# Substitutions in a minibinder against ribosomal RNA large subunit methyltransferase H

The target is ribosomal RNA large subunit methyltransferase H, from the Terrabacteria group.

Target sequence: MRYRIVAVGQLKRGFYEEGCAFYLDRLQRVTGIEVLEIKDGKDRDGDRRKAAESASLLEQADGRVVALDERGKQFGSEDLAQIVSLAETQAVSRLSFLIGGADGHSAELLNRADEVWRLSDLTLPHELARLVLLEQLYRAEMIRSGHPYHRA

Starting binder: GLSKEEFIEKMIEAFIEYSDIGDDEEMQKDYSKIKEAYENGDKEKASELFIEFLKKFGYKAMFELLSAIVEFGSKTGSLAEIIKELEKLL

Here is the predicted structure of the unmutated complex.
Amino acid sequence: MRYRIVAVGQLKRGFYEEGCAFYLDRLQRVTGIEVLEIKDGKDRDGDRRKAAESASLLEQADGRVVALDERGKQFGSEDLAQIVSLAETQAVSRLSFLIGGADGHSAELLNRADEVWRLSDLTLPHELARLVLLEQLYRAEMIRSGHPYHRA
Amino acid sequence: GLSKEEFIEKMIEAFIEYSDIGDDEEMQKDYSKIKEAYENGDKEKASELFIEFLKKFGYKAMFELLSAIVEFGSKTGSLAEIIKELEKLL
């Protein structure tokens, strides 16, 4: 499986940037993964800013598209590993994950995504959502390989 | 809010319940000492070992705490504040 994360905003130096780099480095040793950053929308109207950001996210998406949104379905780490393995048996070679800005995703993006998932019952700041997603993908790859990182 | 001692105790509880340490043998050994002290009821020793763990491994320790941070934040409503408080202990 190859992963693409498309996320609104740049990470500031510090915890989130270093954490994302930490898990990205680990993931890149076992699978293809890339992170693409979309610029924050400049429109002062929140709905227009959300629509512009969502359009840019969709433009960069490739393969099977997963939107991260609190309205989505939550999976355990073993469920995520099974979903990835099943997608591979269905000849899906890329999963794209879309992380919105502070205003979230447009209704159009959510309707066009192949799936909508949530990482937590809590609304995560977008920087933490990126970090958590990278950790969860690493855990899923470790489960798929039988590595002891994850304990059931 | 919580006192420093209460915050550390709750972080240790979440750490033991929700975190899996990766393949770093030194971190595994230090995690096991924290867990043993906590399970034996020695909260002061567990807190000392946890602070030493944070200072020794820096951000790497916080990444191994990530599941615990998310879980604790879901109960308190402030993930960013938990991360800031942990950074003060580094």
């Amino acid at each position: 499986m190859r992963y693409r994360i498309v996320a609104v905003g740049q990470l500031k130096r510090g915890f989130y940037e270093e954490g994302c780099a930490f898990y990205l480095d680990r993931l890149q040793r076992v699978t293809g993964i890339e992170v693409l950053e979309i610029k924050d929308g400049k429109d002062r109207d929140g709905d227009r800013r959300k629509a512009a950001e969502s359009a840019s996210l969709l433009e960069q998406a490739d393969g099977r598209v997963v939107a991260l949104d609190e309205r989505g379905k939550q999976f355990g780490s073993e469920d995520l590993a099974q979903i990835v393995s099943l997608a591979e048996t269905q000849a899906v070679s890329r999963l794209s994950f879309l992380i919105g800005g502070a205003d979230g995703h447009s209704a159009e993006l959510l309707n066009r995504a192949d799936e909508v998932w949530r990482l937590s019952d809590l609304t995560l700041p977008h920087e933490l959502a990126r970090l958590v997603l990278l950790e969860q993908l690493y855990r899923a790859e470790m489960i798929r390989s039988g590595h002891p990182y994850h304990r059931a | 809010g919580l006192s420093k001692e209460e915050f550390i105790e709750k972080m240790i509880e979440a750490f033991i319940e929700y975190s899996d340490i990766g393949d770093d043998e030194e971190m595994q050994k230090d995690y096991s000492k924290i867990k043993e002290a906590y399970e034996n009821g020695d909260k002061e020793k567990a807190s000392e070992l946890f602070i030493e763990f944070l200072k020794k491994f820096g951000y790497k320790a916080m990444f191994e705490l990530l599941s615990a941070i998310v879980e604790f934040g879901s109960k308190t409503g402030s993930l960013a504040e938990i991360i800031k408080e942990l950074e003060k202990l580094l």

Every structure and outcome here is computed by a prediction model, and no binding was measured.

## E64Y

What happens when the binder's helix 4 receives E64Y?

Prediction: The variant binds better than the starting design. E64 forms a salt bridge with target R26, whereas Y64 lies against target F22 and Y149, and binder D23 takes over the pairing with R26. The gain plausibly comes from adding aromatic contact while that arginine keeps a partner. The variant becomes the running best.

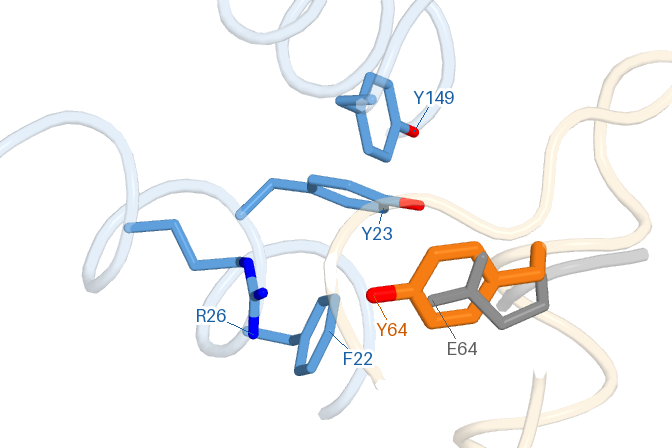
E64Y near target F22, Y23, R26 and Y149, with the old side chain gray, the new one orange and target residues blue. The close-ups each come from a single predicted structure, whose polar contacts are dashed; the text counts only contacts that most of the models share.

## Y59V/Y64L

Can aliphatic side chains stand in for tyrosines, as in Y59V/Y64L?

Prediction: The pair is computed to be highly unfavorable and is dropped. In the running best, Y59 covers target G14, F15 and E18, and Y64 meets F22 and Y149. The variant cannot be placed reliably on the target. Valine and leucine may lack the reach and flat faces of the rings, though either substitution could be responsible.

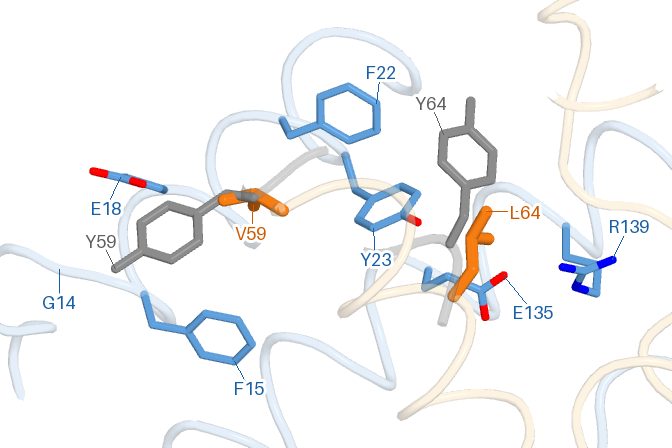
Y59V/Y64L with target residues including G14, F15, E18 and F22.

## G22Y/M62W

How does the binder fare with G22Y in a loop and M62W in helix 4?

Prediction: It binds far worse, and the running best stands. G22 only grazes target Y149, while M62 rests against target F15. With both enlarged, the model finds no dependable binding position. The loop may need glycine's flexibility, or tryptophan may be too bulky beside F15.

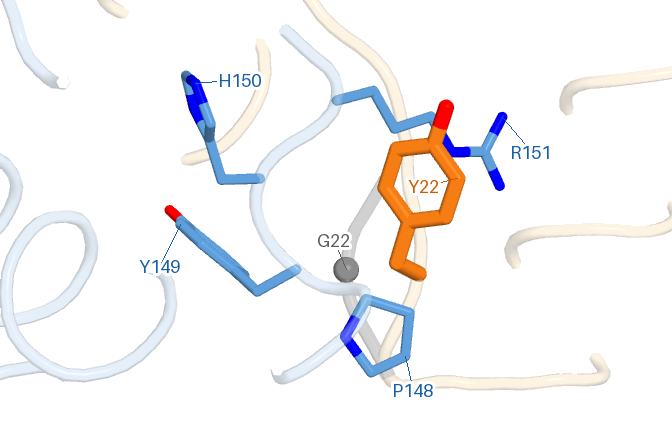
G22Y laid onto the earlier design's pose, near target P148, Y149, H150 and R151.

## S74L/E87M

What follows from S74L/E87M, which makes polar positions in helices 4 and 5 hydrophobic?

Prediction: This variant is superior by the score and becomes the running best. E87 only brushes target F15, but M87 settles against it, as suits a flexible, nonpolar side chain. S74 touches target L122, whereas L74 has no consistent partner.

The binder also shifts: its V70 gains target V132, its D20 leaves R151, and its D23 loses the salt bridge to R26. Better hydrophobic contact may outweigh those losses, but neither substitution can be credited alone.

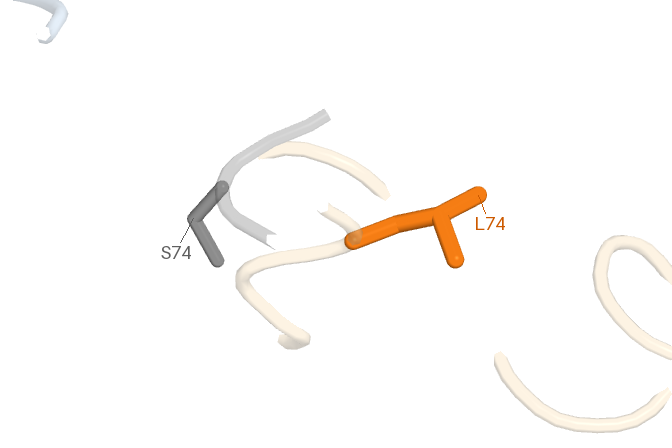
S74L with the old binder laid onto the new pose and no target residue close enough to draw.

## Y64P/L79Y

What does Y64P/L79Y do to the same helices?

Prediction: It severely impairs binding and is discarded. Beforehand, Y64 contacts target F22 and L79 contacts target L128; afterwards, the arrangement of the complex is uncertain. Proline lacks the amide hydrogen that a helix uses for hydrogen bonding, so it may distort helix 4. Tyrosine could also crowd the site near L128.

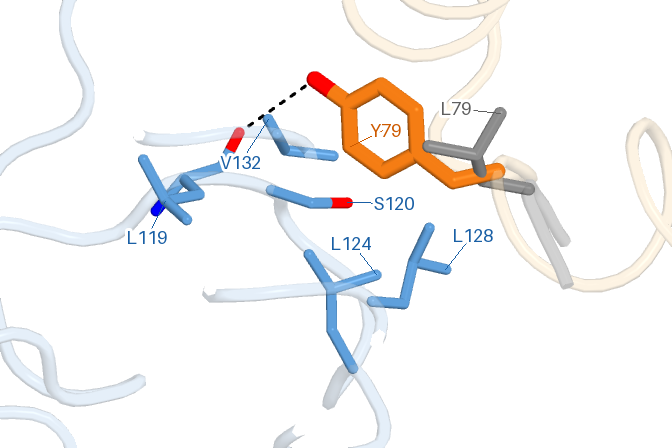
L79Y among target L119, S120, L124, L128 and V132.

## F63N/A68Q

Suppose helix 4 takes on polar amides through F63N/A68Q. What then?

Prediction: The change is very harmful, so the running best is kept. F63 sits against target F15, E18, G19 and F22, with a backbone hydrogen bond to Y23, while A68 makes no lasting contact. No trustworthy complex emerges for the variant. Putting a small polar group into that largely nonpolar site is the likelier cause, although A68Q is not tested alone.

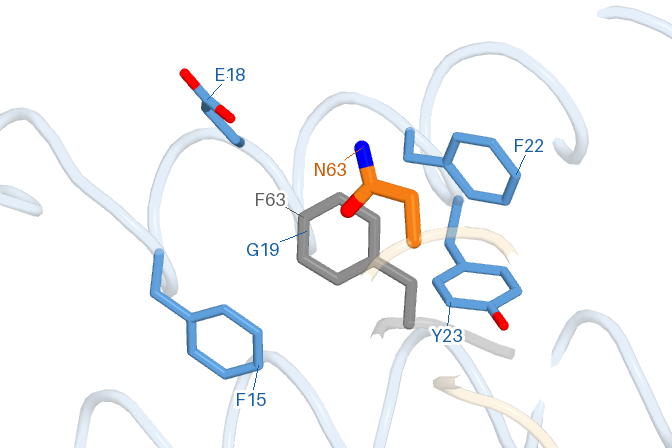
F63N beside target F15, E18, G19, F22 and Y23.

## Y59W/A68I

How do the larger side chains of Y59W/A68I compare?

Prediction: The variant is far inferior by the score and is set aside. W59 keeps target F15 and E18 and adds a hydrogen bond to E18, but gives up G14. Like alanine, I68 has no regular target partner.

Elsewhere, binder I83 gains Y16, while D20 loses Y149, F63 loses F15 and Y64 loses F22. The added bulk seems to disturb neighboring contacts, at a cost the new hydrogen bond does not repay.

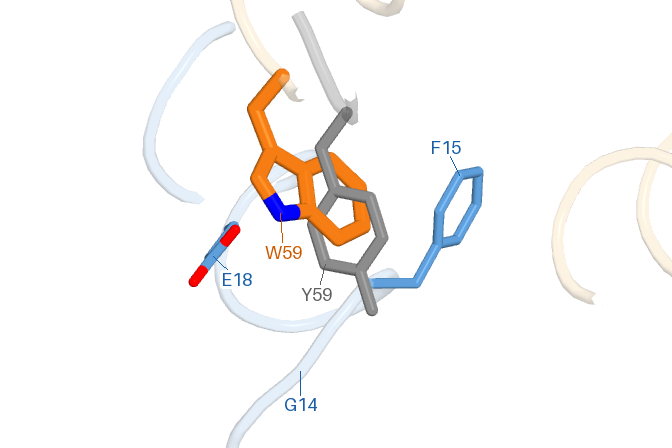
Y59W beside target G14, F15 and E18.

## S67I

What is the effect of S67I alone, in helix 4?

Prediction: Binding is much worse, and serine stays. S67 hydrogen-bonds to target R139 through both backbone and side chain, whereas the isoleucine variant has no well-defined placement. Isoleucine removes the hydroxyl and adds branched bulk, so this spot probably calls for a small hydrogen-bonding residue.

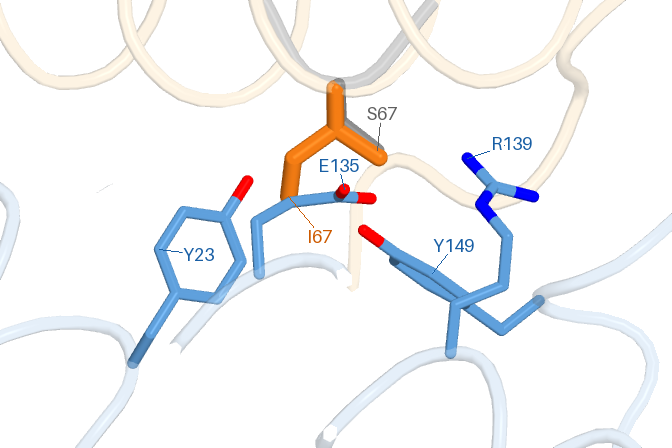
S67I laid onto the earlier design's pose, near target Y23, E135, R139 and Y149.

## I83F

Does I83F, in helix 5, make a difference?

Prediction: It is harmless but brings no clear gain, and the running best is unchanged. F83 retains isoleucine's contacts with target F15 and L128 and also reaches Y16. Binder L79 picks up L124 and V132. The site appears to accommodate a ring, but extra contacts need not mean better predicted binding.

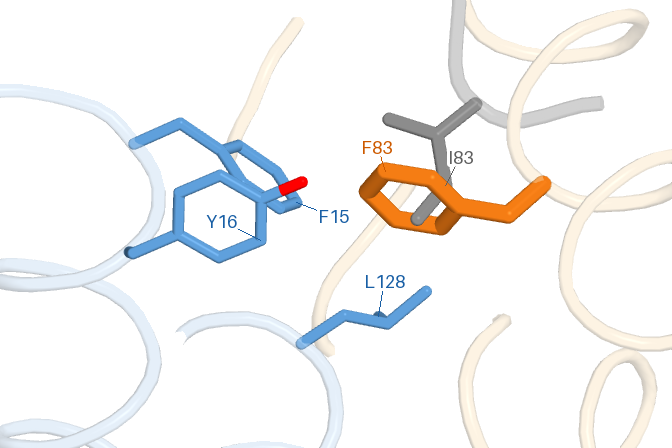
I83F near target F15, Y16 and L128.

## A68L/V70D

What comes of pairing a leucine with an aspartate in helix 4, as A68L/V70D?

Prediction: The combination is computed to be strongly unfavorable and is not kept. A68 has no stable target contact, but V70 nestles against target V132 and Q136. The model cannot settle on a complex for the variant. Burying a charge beside V132 would be costly, though L68 may contribute, since every variant that enlarges position 68 fares badly.

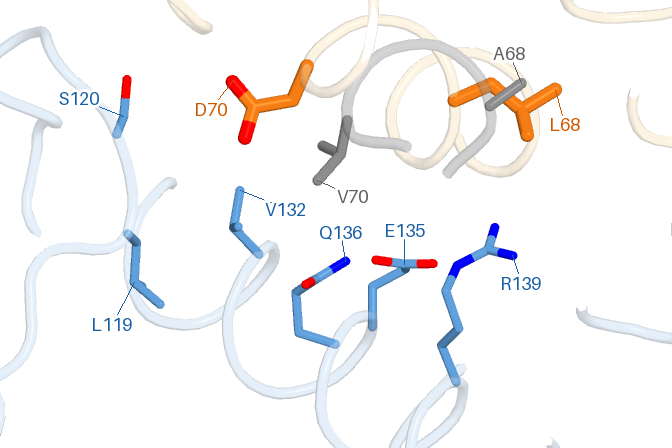
A68L/V70D laid onto the earlier design's pose, with target residues including V132, E135, Q136 and R139.

## F63I/L90V

What if F63I/L90V trims side chains in helix 4 and at the binder's C-terminus?

Prediction: Binding improves, making this the running best. I63 keeps target F15, E18, G19 and F22, though the backbone hydrogen bond to Y23 is gone. Neither L90 nor V90 touches the target consistently here. Binder Y64 loses F22, and V70 loses V132.

These contacts do not explain the gain. Set beside the asparagine variant, however, the result suggests that position 63 needs hydrophobic character and can do without a ring.

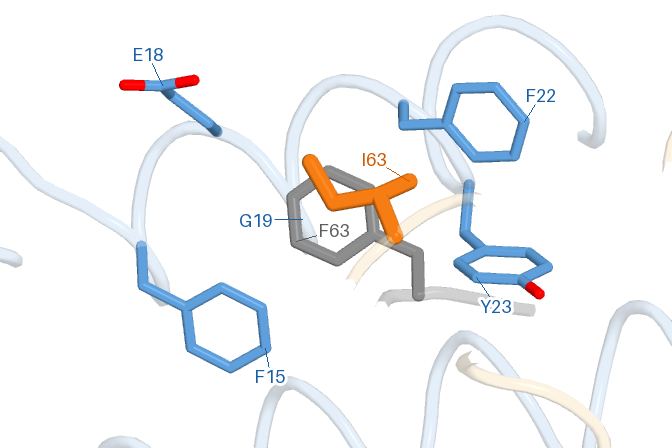
F63I beside target F15, E18, G19, F22 and Y23.

## S19A/I83L

How does S19A in a loop combine with I83L in helix 5?

Prediction: The variant binds far worse and is not carried forward. Residue 19 only skims target R151, as either serine or alanine. L83 exchanges target F15 and L128 for L124, and the binder moves. Its I63 gains Y23 but loses F15 and E18, Y64 regains F22, S67 hydrogen-bonds to E135, and L66 leaves Y23.

Reduced coverage of F15 is one possible cause. The serine hydroxyl might also support the binder's own loop.

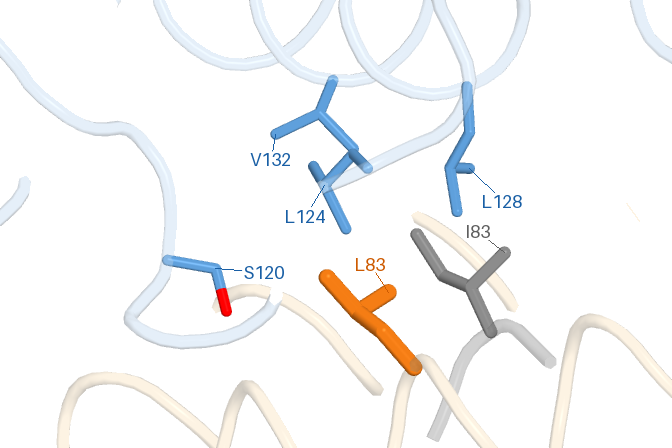
I83L near target S120, L124, L128 and V132, with the old binder laid onto the new pose.

## I83L/L86F

And when both substitutions fall in helix 5, as I83L/L86F?

Prediction: The pair is helpful and gives a new running best. L83 again trades target F15 and L128 for L124, but now F86 reaches F15, where L86 had no persistent contact. As the binder shifts, I63 gains Y23 and loses E18 while keeping F15. Y64 regains F22, S67 moves against E135 and out of close packing with Y149, and L66 leaves Y23.

I83L thus appears in variants with opposite outcomes. F86 plausibly supplies the cover for F15 that L83 gives up, although this variant also retains S19.

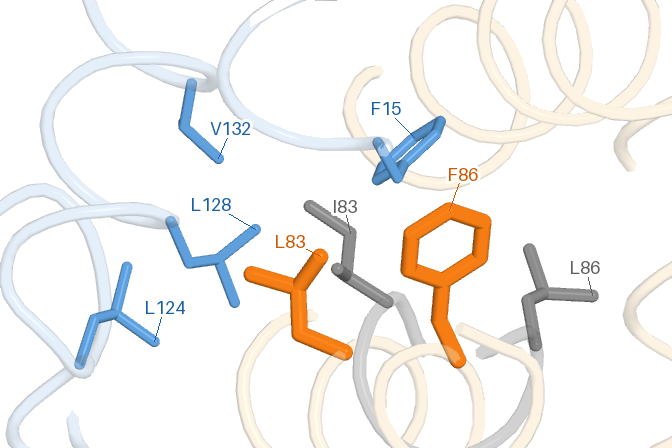
I83L/L86F near target F15, L124, L128 and V132, with the old binder laid onto the new pose.

## I16V

Does shortening a side chain in helix 1 with I16V matter?

Prediction: The substitution is computed to be neutral, and I16 remains. Isoleucine has no sustained target contact, and valine only brushes target R151. Binder K35 comes near the like-charged R151 without evident cost. This position seems too peripheral for one methyl group to matter.

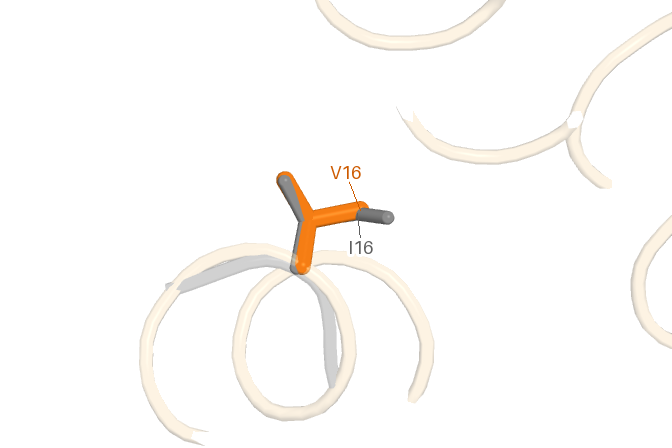
I16V, with no target residue close enough to draw.

## E17L

What about removing a charge from helix 1 with E17L?

Prediction: Binding is essentially unchanged, so the running best stays. E17 makes no consistent contact, and L17 just grazes target R151. Leucine probably finds too little nonpolar surface here to be useful.

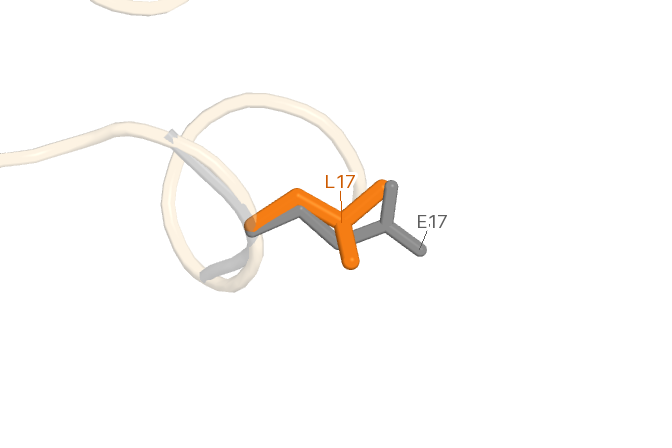
E17L, with no target residue near enough to be shown.

## Y59D/E71S

What results from Y59D/E71S, which adds one acid to helix 4 and removes another?

Prediction: The pair greatly impairs binding and is rejected. D59 still touches target F15 and E18, but loses G14 and brings a negative charge close to that of E18. E71 lies along target R139, forms a salt bridge with it and hydrogen-bonds to S77, despite being near the like-charged E78. S71 offers only a hydrogen bond to R139.

Binder S67 also loses its backbone hydrogen bond to R139, and K75 its salt bridge to E78. Repulsion at one site and weaker polar pairing at the other could both contribute.

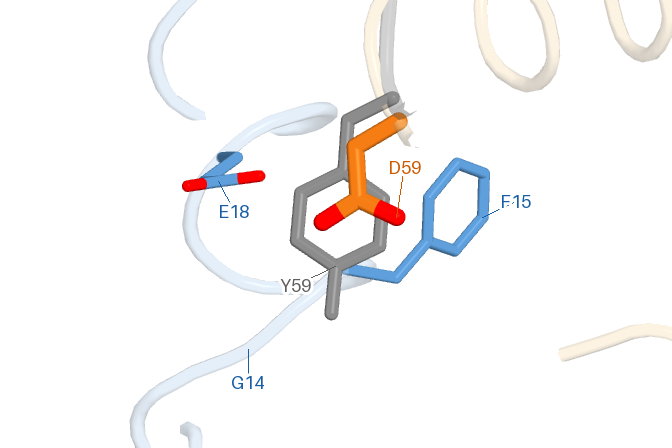
Y59D beside target G14, F15 and E18.

## The resulting design and what the target favors

The overall best carries F63I/E64Y/S74L/I83L/L86F/E87M/L90V. It is predicted to bind far better than the starting design, with a confidently modelled interface.

Final binder: GLSKEEFIEKMIEAFIEYSDIGDDEEMQKDYSKIKEAYENGDKEKASELFIEFLKKFGYKAMIYLLSAIVEFGLKTGSLAEILKEFMKLV

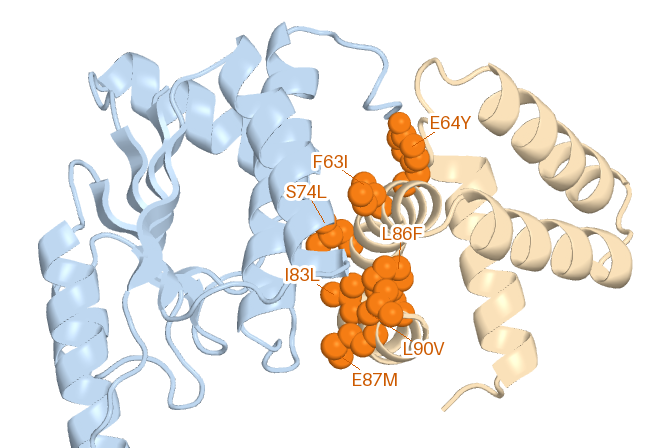
The whole final complex, with the target pale blue, the binder pale orange and side chains that differ from the start as orange spheres.

The predictions favor broad hydrophobic coverage of target F15, supplied by binder Y59, M62, I63, F86 and, in the final complex, V90. Isoleucine suffices at 63, and tyrosine at 64 suits target F22. Tyrosine is also the safest choice at 59, since variants with valine, tryptophan or aspartate there all do badly, though each carries a second substitution.

Medium-sized nonpolar side chains suit the target's aliphatic surface: binder L66 meets L131, V70 meets V132, L83 meets L124, and M87 meets P125 and L128. Around target R139, the model prefers polar partners, namely a small hydrogen-bonding serine at 67 and glutamate at 71, with binder K75 pairing with nearby E78.

The clearest thing to avoid is a bulky hydrophobic residue at 67. Paired substitutions also argue against polar residues at 63 or 70, an acid facing target E18, proline in helix 4 and larger residues at 68. Binder positions 16 and 17 appear to offer little, whereas changes in helix 5 are best judged together, by whether target F15 stays covered.